Mutating an antibody against a DUF2795 protein

The target is a DUF2795 domain-containing protein from Streptosporangiales.

Target sequence: MAQASFIEVQKFLSGVDYPASKEQLVQHAKSKGADKQAMEALEALPDQEYDGPNKVSQAVAKSS

Starting antibody Fv, with its heavy chain (HC) and light chain (LC) each numbered sequentially: VH: QVQLVQSGAEVKKPGSSVKVSCKASGGLDDDFRYSWVRQAPGQGLEYLGWIQPFYDEAKYNEKFKGRVTITADKSTSTAYMELSSLRSEDTAVYYCARGGDTETGGGAFYYWGQGTMVTVSS VL: DVVMTQSPLSLPVTLGQPASISCRSSQSYVHSDGNTYLYWFQQRPGQSPRRLIYKVSNLDSGVPDRFSGSGSGTDFTLKISRVEAEDVGVYYCMQRIEGLRTFGQGTKLEIK

Folding the sequences together gives this model.
């Protein structure tokens, strides 16, 4: 079963123009009204570019 | 190696619809967007929109919103673009394209299909 | 609405000579990550477009190093240091802005 932060993060990342940097992901999620938990998960990501949603999910899971 | 193979040329009457397919060899990678661009004879490139298969989410150029529908079928590794209420000015070559990954610099339109000619005439 | 304007629209060049193509955007767009998502494409006669350059100045793999991109703000340039016969075609700039994609009108390069 996916962690709550993992599931919550993806619902705020629809529409992201991949590949995307950590900063782009954070800004996009903020504009979508992401809650504190989702924002903390994204802020904790390694500072790199991500090819797509699967890569972000993998990185969130490792960082949590 | 990514290859995008499109369906064959179409001849359509005004007022009808066309659905162009774009098959991704090696599978439809749902980390990436699949985009559609058209080019009328002797004209430049015109963006139509994209599909993000992970979210099953599409976004359209406002010019075409209401007439264009872009979809993806992961089971057949195929993206589709359907344009309705065809007019003679919709005569064009329609291209599908996939965005790049971090090794190819990202962004849009790195891999291109061969194009599909759609001719709208009475 | 962002407009990308290319000049010249037609560029006859002597084989072996340099070529320069200008692309100007109606507004300056630098993404919050510090990047400008400005691309250049080549379309040879009868072929699909081919991406040459991403993020202003980075050459895609397999693109000859006689191609270069530069610019910032609203003004961008594609240069070919020494035009070859295979360079005949139409060149497009394109900018990614907030999920939108805007192409320039194209520059047709011909050997005179």
């Amino acid at each position: 079963m996916a962690q709550a932060s993992f599931i919550e993060v993806q619902k705020f990342l629809s529409g992201v123009d991949y590949p995307a940097s950590k900063e782009q992901l954070v800004q996009h999620a903020k504009s979508k009204g992401a809650d504190k938990q989702a924002m903390e998960a994204l802020e904790a990501l390694p500072d790199q570019e991500y090819d797509g949603p699967n890569k972000v999910s993998q990185a969130v899971a490792k960082s949590s | 190696q990514v290859q995008l193979v499109q369906s064959g040329a179409e001849v359509k009457k005004p007022g009808s619809s066309v659905k162009v397919s774009c098959k991704a060899s090696g599978g439809l990678d749902d980390d990436f967007r699949y985009s559609w661009v058209r080019q009328a004879p002797g004209q430049g490139l015109e963006y139509l929109g994209w599909i993000q298969p992970f979210y099953d989410e599409a976004k359209y150029n406002e010019k075409f919103k209401g007439r264009v529908t872009i979809t993806a079928d992961k089971s057949t590794s195929t993206a589709y673009m359907e344009l309705s209420s065809l007019r003679s000015e919709d005569t064009a070559v329609y291209y599908c394209a996939r965005g790049g990954d971090t090794e190819t610099g990202g962004g849009a339109f790195y891999y291109w299909g061969q194009g599909t000619m759609v001719t709208v005439s009475s | 609405d962002v407009v990308m304007t290319q000049s010249p629209l037609s560029l006859p060049v002597t084989l072996g000579q340099p070529a320069s193509i200008s692309c100007r955007s109606s507004q300056s767009y630098v993404h919050s990550d510090g990047n400008t998502y400005l691309y250049w494409f080549q379309q040879r006669p009868g072929q699909s477009p081919r991406r040459l350059i991403y993020k202003v100045s980075n050459l895609d793999s397999g693109v000859p190093d006689r191609f270069s991109g530069s610019g910032s703000g609203t003004d961008f340039t594609l240069k070919i240091s020494r035009v070859e016969a295979e360079d005949v075609g139409v060149y497009y700039c394109m900018q990614r802005i907030e999920g939108l994609r805007t192409f320039g009108q194209g520059t047709k390069l011909e050997i005179k």

Every structure and binding outcome here comes from prediction, with nothing measured in a lab.

1. Problem: LC Asp33 rests against target Gln24. What happens when LC D33N removes its charge? Solution: Predicted affinity is essentially unchanged, and the starting antibody remains the working design. The asparagine only grazes target Ser21, Glu23 and Gln24, and a salt bridge between LC Lys55 and target Glu49 disappears. Neither that bridge nor the aspartate's charge seems essential.

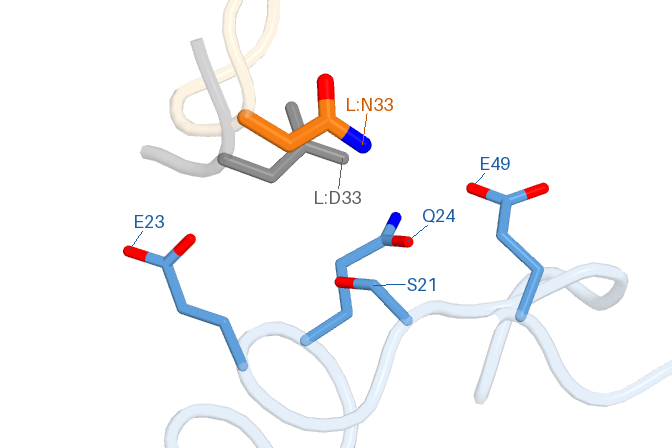
LC D33N, with the old side chain in gray, the new one in orange, and target Ser21, Glu23, Gln24 and Glu49 in blue. These views use one predicted model apiece and draw its polar contacts as dashes; the discussion ignores those that don't recur across predictions.

2. Problem: HC Phe54, in CDR-H2, lies against target Gln10, Pro53 and Asn54. How does the more polar ring of HC F54H fare? Solution: Predicted affinity decreases, so the candidate is dropped. Histidine keeps only the contact with Pro53, which suggests that this patch prefers a nonpolar partner.

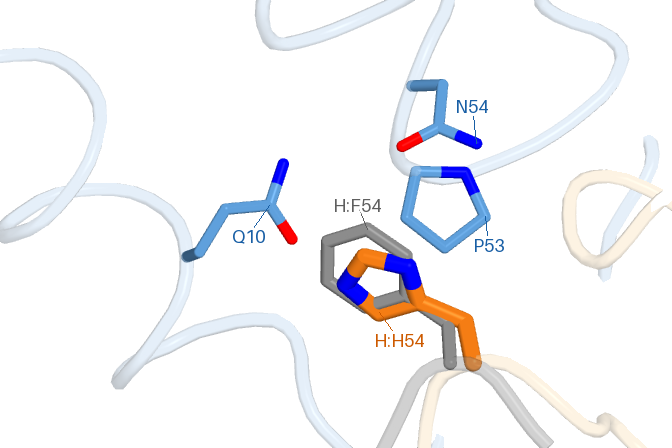
HC F54H beside target Gln10, Pro53 and Asn54.

3. Problem: HC Asp31, in CDR-H1, sits against target Gly52, Pro53 and Asn54, hydrogen bonds to Asn54 and forms a salt bridge with target Lys55. What does HC D31N do? Solution: The mutation is predicted to be harmless, but is not kept. Asparagine still touches Gly52 and Asn54 and bonds to the backbone of Asn54 and Lys55. With the salt bridge gone, a short polar side chain that reaches the backbone appears sufficient.

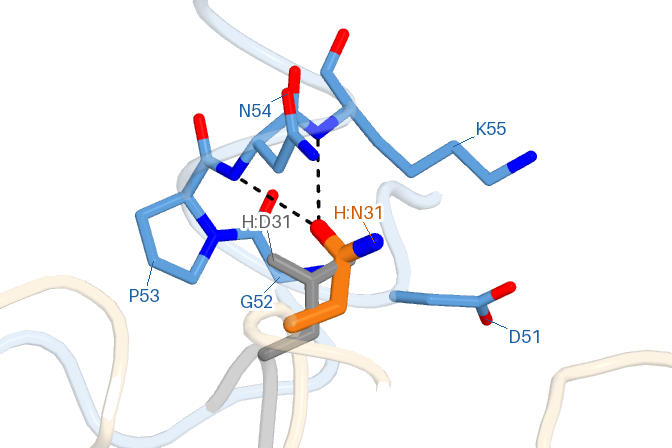
HC D31N beside the target stretch from Asp51 to Lys55.

4. Problem: HC Gln52, in CDR-H2, only brushes target Tyr18 and Pro53. What comes of shortening it with HC Q52N? Solution: This is predicted to be harmful, and glutamine stays. The candidate cannot be placed reliably on the target, and the faint original contacts do not explain the loss.

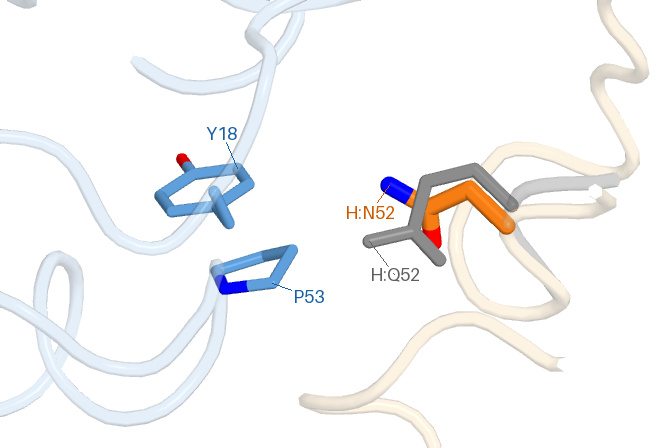
HC Q52N with target Tyr18 and Pro53.

5. Problem: HC Asp31 lies along the target from Gly52 to Lys55. What if HC D31Y puts an aromatic ring there? Solution: Predicted affinity decreases sharply, and the mutation is discarded. No trustworthy arrangement of the complex emerges. Since neutral asparagine is tolerated, bulk is a likelier cause than the missing charge.

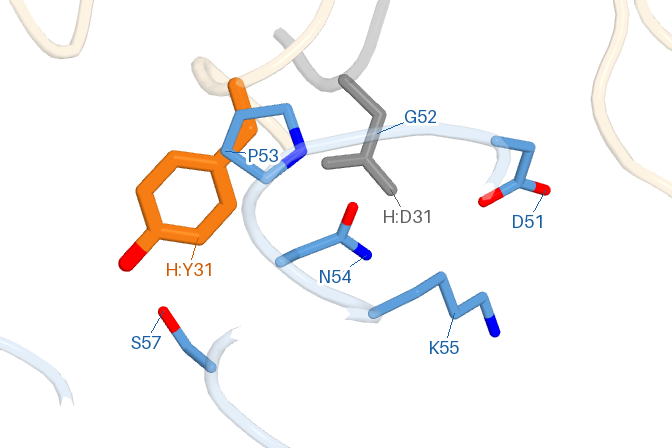
HC D31Y with target Asp51 through Lys55 and Ser57.

6. Problem: HC Tyr55, in CDR-H2, hydrogen bonds to target Gln10 and leans on Leu13, Ser14 and Pro53. How does HC Y55N compare? Solution: The candidate has lower predicted affinity and is set aside. Its position on the target is too uncertain for contacts to be read, but asparagine may be too short to span Gln10 and Pro53.

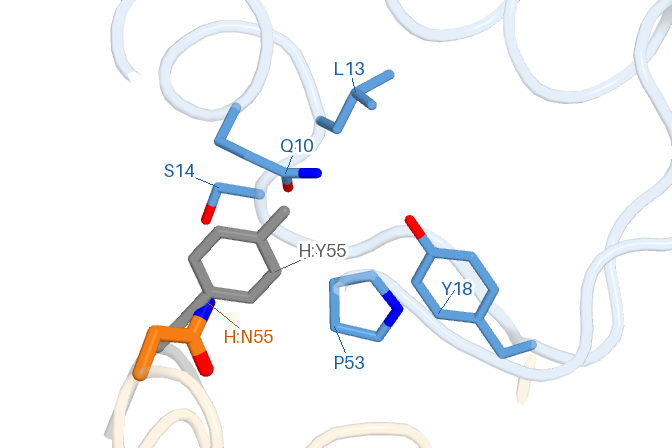
HC Y55N near target Gln10, Leu13, Ser14, Tyr18 and Pro53.

7. Problem: LC His31, in CDR-L1, both touches and hydrogen bonds to target Gln24. What is the effect of LC H31Y? Solution: Predicted affinity increases, and this candidate becomes the working design. Tyrosine rests on Gln24 without the hydrogen bond, while nearby LC Asp33 gains contact with target Ser21. Covering Gln24 may matter more at this position than bonding to it.

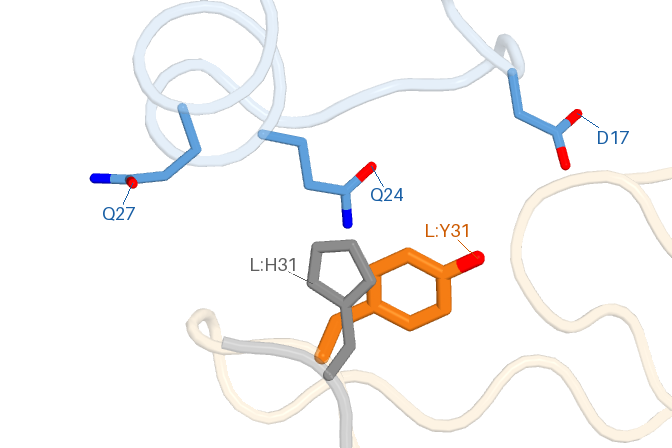
LC H31Y with target Asp17, Gln24 and Gln27.

8. Problem: LC Arg96, in CDR-L3, forms a salt bridge with target Asp17 and bonds to the backbone of Asp17 and Pro19. Where does LC R96Y lead? Solution: It is predicted to be harmful, so arginine remains. Tyrosine touches and hydrogen bonds to Asp17, but the salt bridge and backbone bonds are gone. Its large, rigid ring may fit this target loop too poorly to compensate.

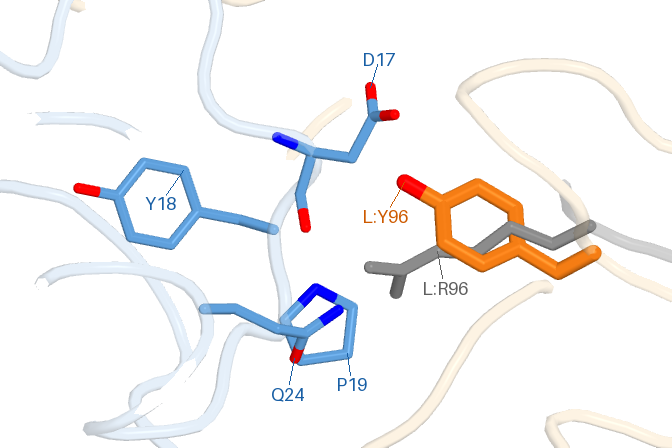
LC R96Y beside target Asp17, Tyr18, Pro19 and Gln24.

9. Problem: HC Phe32 touches target Asp51, and HC Arg33 pairs with target Asp17 and bonds to the Val16 backbone. HC Tyr55 meets target Gln10, Leu13, Ser14 and Pro53. What does HC F32V/R33N/Y55R do? Solution: The combination is predicted to be helpful, and all three mutations enter the working design. Val32 hardly reaches Asp51, Asn33 bonds to the backbone of target Tyr18, and Arg55 bonds to the side chain and backbone of Gln10 while touching Pro53. HC Glu57 also gains a bond to target Ser14. The new hydrogen bonds may contribute, but this candidate alone cannot assign credit.

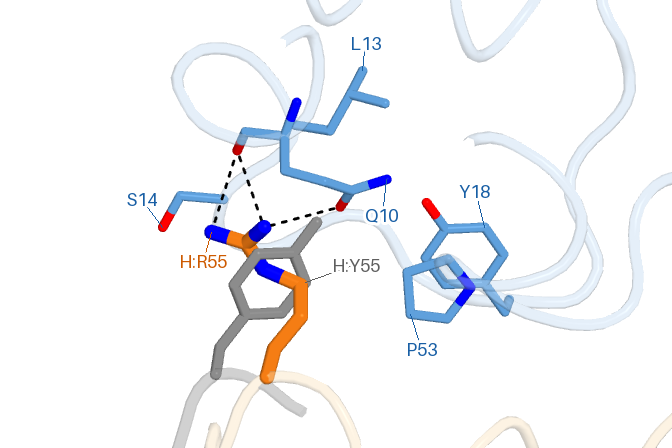
HC Y55R with target Gln10, Leu13, Ser14, Tyr18 and Pro53.

10. Problem: HC Arg55 now bonds to target Gln10 and touches Pro53. What happens when HC R55Y restores tyrosine alone? Solution: Predicted affinity decreases, and arginine is retained. Tyrosine also bonds to Gln10 and touches more of the target, including Leu13 and Ser14, although HC Glu57 loses its Ser14 bond. Arginine thus contributes in this setting, perhaps through charge or flexibility, but the contacts do not settle why.

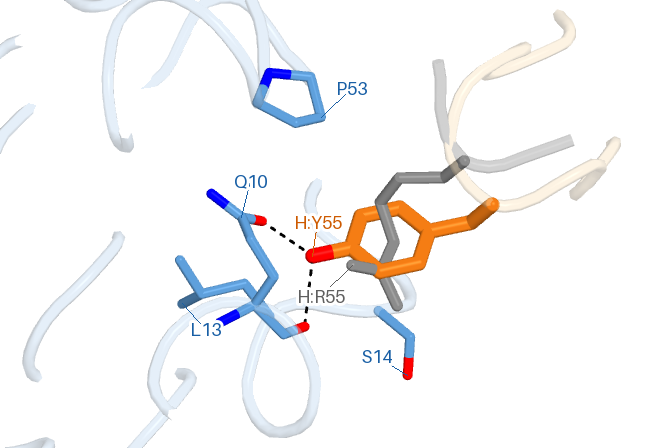
HC R55Y beside target Gln10, Leu13, Ser14 and Pro53.

11. Problem: LC Leu100, in CDR-L3, just skims target Asp17. Does LC L100I make a difference? Solution: Predicted affinity holds steady, and the working design keeps leucine. Isoleucine makes no lasting contact with the target, so this position is probably peripheral.

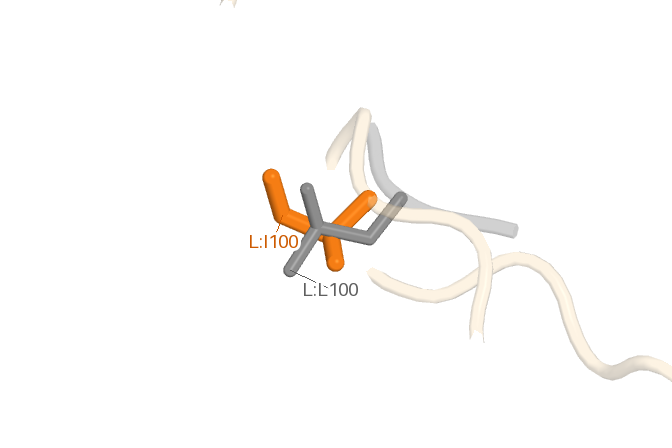
LC L100I, with no target residue near enough to draw.

12. Problem: HC Phe54 now rests on target Pro53 and Asn54. How does the smaller side chain of HC F54L do? Solution: Predicted affinity increases, and leucine joins the working design. It touches the same residues, while the surroundings shift: HC Asp31 gains a backbone bond with target Gly52, HC Asn33 settles against target Tyr18, and HC Trp50 bonds to target Asp17. Some hydrogen bonds elsewhere are lost. Unlike histidine, leucine trims the side chain while keeping it nonpolar, which may let the heavy chain seat better.

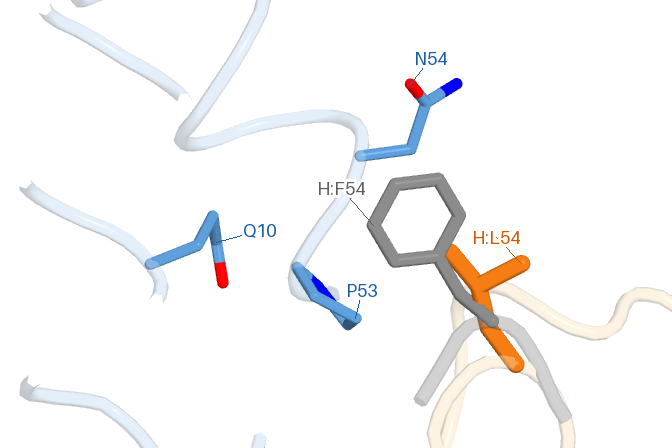
HC F54L with target Gln10, Pro53 and Asn54.

13. Problem: HC Asp31 engages target Gly52, Asn54 and Lys55. LC Tyr37 grazes target Ser21, Gln24 and Glu49, and LC Arg96 holds target Asp17 and Pro19. What follows from HC D31E with LC Y37F/R96Q? Solution: The set is predicted to be very harmful, and none of it is kept. Glu31 bonds to Gly52 and Asn54, Phe37 lies against Ser21 and Gln24, and Gln96 bonds to Asp17. The salt bridges from HC 31 and LC 96 vanish, as do the bonds from HC Asn33 to target Tyr18 and HC Trp50 to Asp17. These losses may add up, but no single mutation can be blamed.

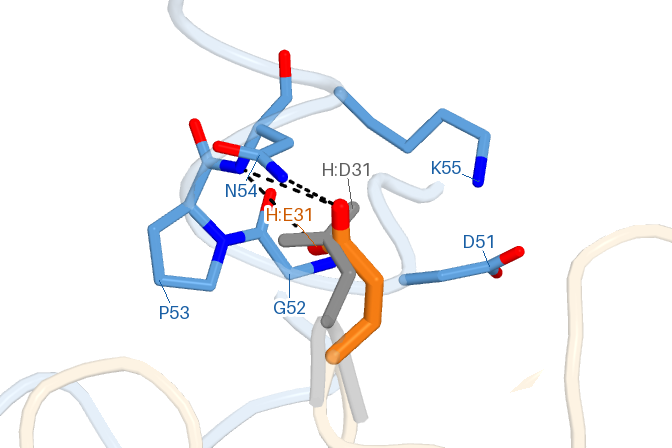
HC D31E beside target Asp51 through Lys55.

14. Problem: HC Arg55 bonds to target Gln10 and lies against Ser14 and Pro53. What does HC R55N change? Solution: Predicted affinity decreases steeply, so arginine stays. Asparagine loses the Gln10 bonds and scarcely meets Pro53, supporting the idea that this position needs reach.

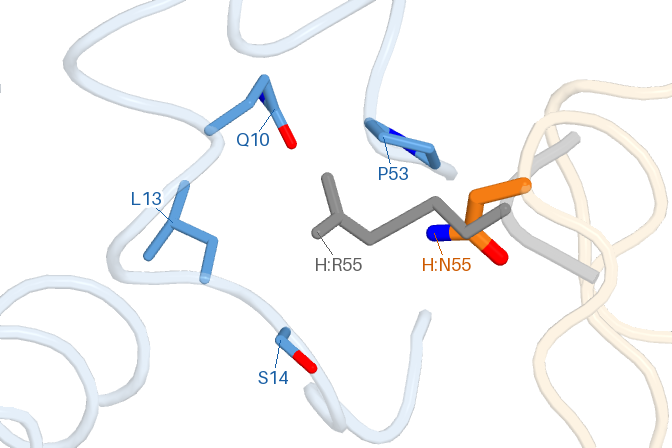
HC R55N with target Gln10, Leu13, Ser14 and Pro53.

15. Problem: LC Tyr31 covers target Gln24. What if LC Y31I replaces the ring with a branched hydrocarbon? Solution: The swap is predicted to be harmless, though tyrosine remains in the working design. Isoleucine covers Gln24 too, so nonpolar surface seems to be enough, without a ring or hydroxyl.

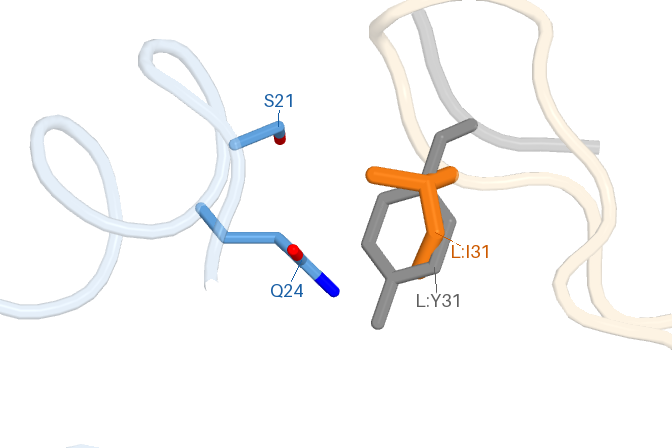
LC Y31I near target Ser21 and Gln24.

16. Problem: LC Arg96 pairs with the charge of target Asp17 and bonds to the backbone of Asp17 and Pro19. How does LC R96H fare? Solution: Predicted affinity is about the same, and arginine is kept. Histidine hydrogen bonds to Asp17, while HC Ala108 gains contact with Pro19, and LC Tyr29 and Tyr31 with target Glu23. This salt bridge is apparently replaceable, perhaps because histidine, being smaller than tyrosine, allows compensating contacts.

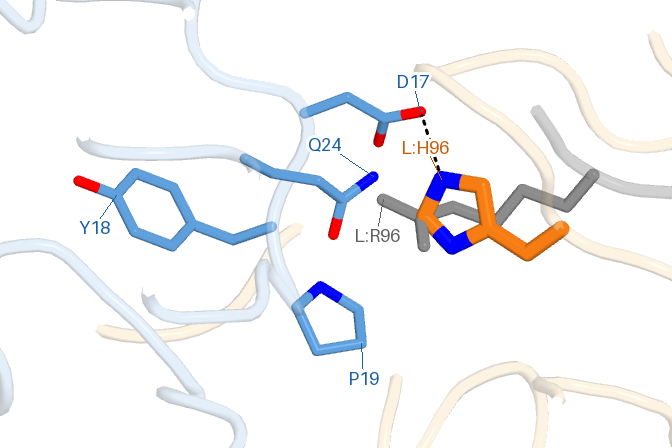
LC R96H with target Asp17, Tyr18, Pro19 and Gln24.

17. Problem: HC Arg55 spans target Gln10, Ser14 and Pro53. What does HC R55Y do now that its neighbor is HC Leu54? Solution: There is a large decrease in predicted affinity, and the candidate is dropped. Tyrosine touches target Leu13, Ser14 and Pro53 but bonds to Gln10 only at the backbone, and Leu54 loses contact with target Asn54. The ring may disturb how its neighbor sits.

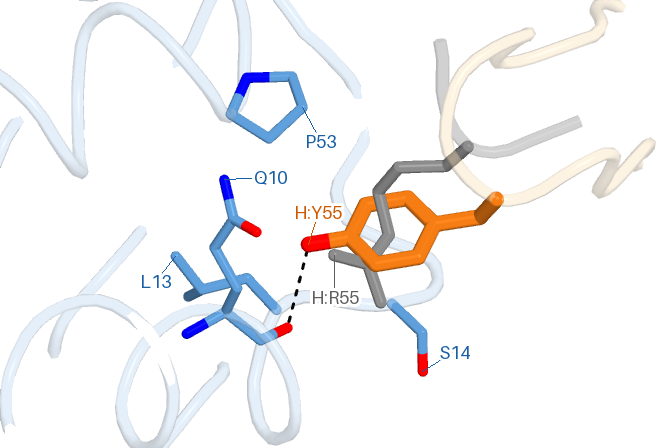
HC R55Y near target Gln10, Leu13, Ser14 and Pro53.

18. Problem: HC Asp31 bonds to the target backbone at Gly52, Asn54 and Lys55, and pairs with that lysine's charge. How does HC D31Y behave in the current working design? Solution: It is predicted to be very harmful, and aspartate stays. Again the complex cannot be modelled with confidence, consistent with a site too tight for a ring.

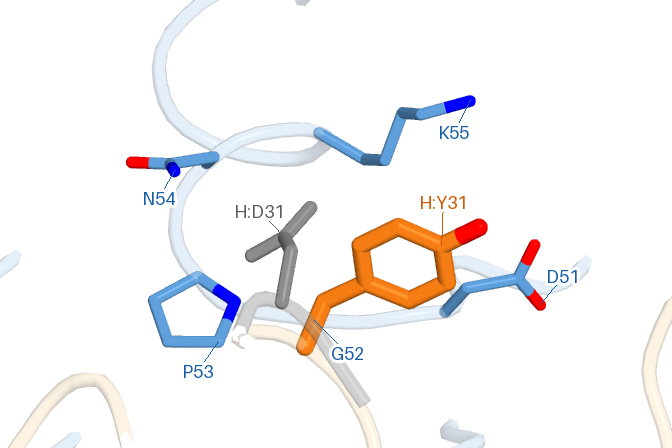
HC D31Y with target Asp51 through Lys55.

The best design overall is candidate 12, carrying HC F32V/R33N/F54L/Y55R and LC H31Y. Its predicted affinity is far higher than that of the starting antibody, and its interface is modelled with moderate confidence.

Final sequence: VH: QVQLVQSGAEVKKPGSSVKVSCKASGGLDDDVNYSWVRQAPGQGLEYLGWIQPLRDEAKYNEKFKGRVTITADKSTSTAYMELSSLRSEDTAVYYCARGGDTETGGGAFYYWGQGTMVTVSS VL: DVVMTQSPLSLPVTLGQPASISCRSSQSYVYSDGNTYLYWFQQRPGQSPRRLIYKVSNLDSGVPDRFSGSGSGTDFTLKISRVEAEDVGVYYCMQRIEGLRTFGQGTKLEIK

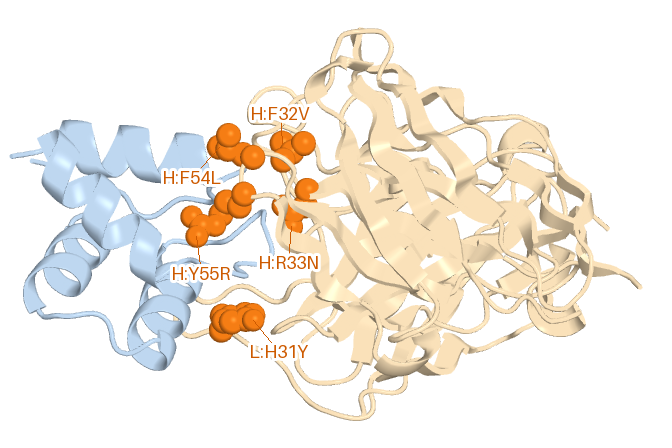
The final complex, with the target in pale blue, the antibody in pale orange and the mutated side chains as orange spheres.

So what does this target want from a binder? Around target Gln10, Ser14, Pro53 and Asn54, the predictions favor a compact nonpolar side chain at HC 54 next to a long hydrogen bond donor at HC 55, with leucine and arginine the best of those tried. Along the target backbone from Gly52 to Lys55, they favor a short polar residue at HC 31, either aspartate or asparagine.

Target Asp17 is a polar hub, met by HC Trp50, LC Arg96 and LC Arg101, while HC Asn33 bonds to the backbone of neighboring target Tyr18. Histidine can stand in at LC 96, and the other positions in this group are not tested individually. Over target Gln24, the predictions favor packing surface at LC 31, from tyrosine or isoleucine.

They argue against tyrosine at HC 31 or LC 96, histidine at HC 54, asparagine at HC 52 or HC 55, and a return to tyrosine at HC 55. The combination of HC D31E with LC Y37F/R96Q is also disfavored. Overall, side chain size and reach appear to matter more to predicted affinity than keeping every salt bridge.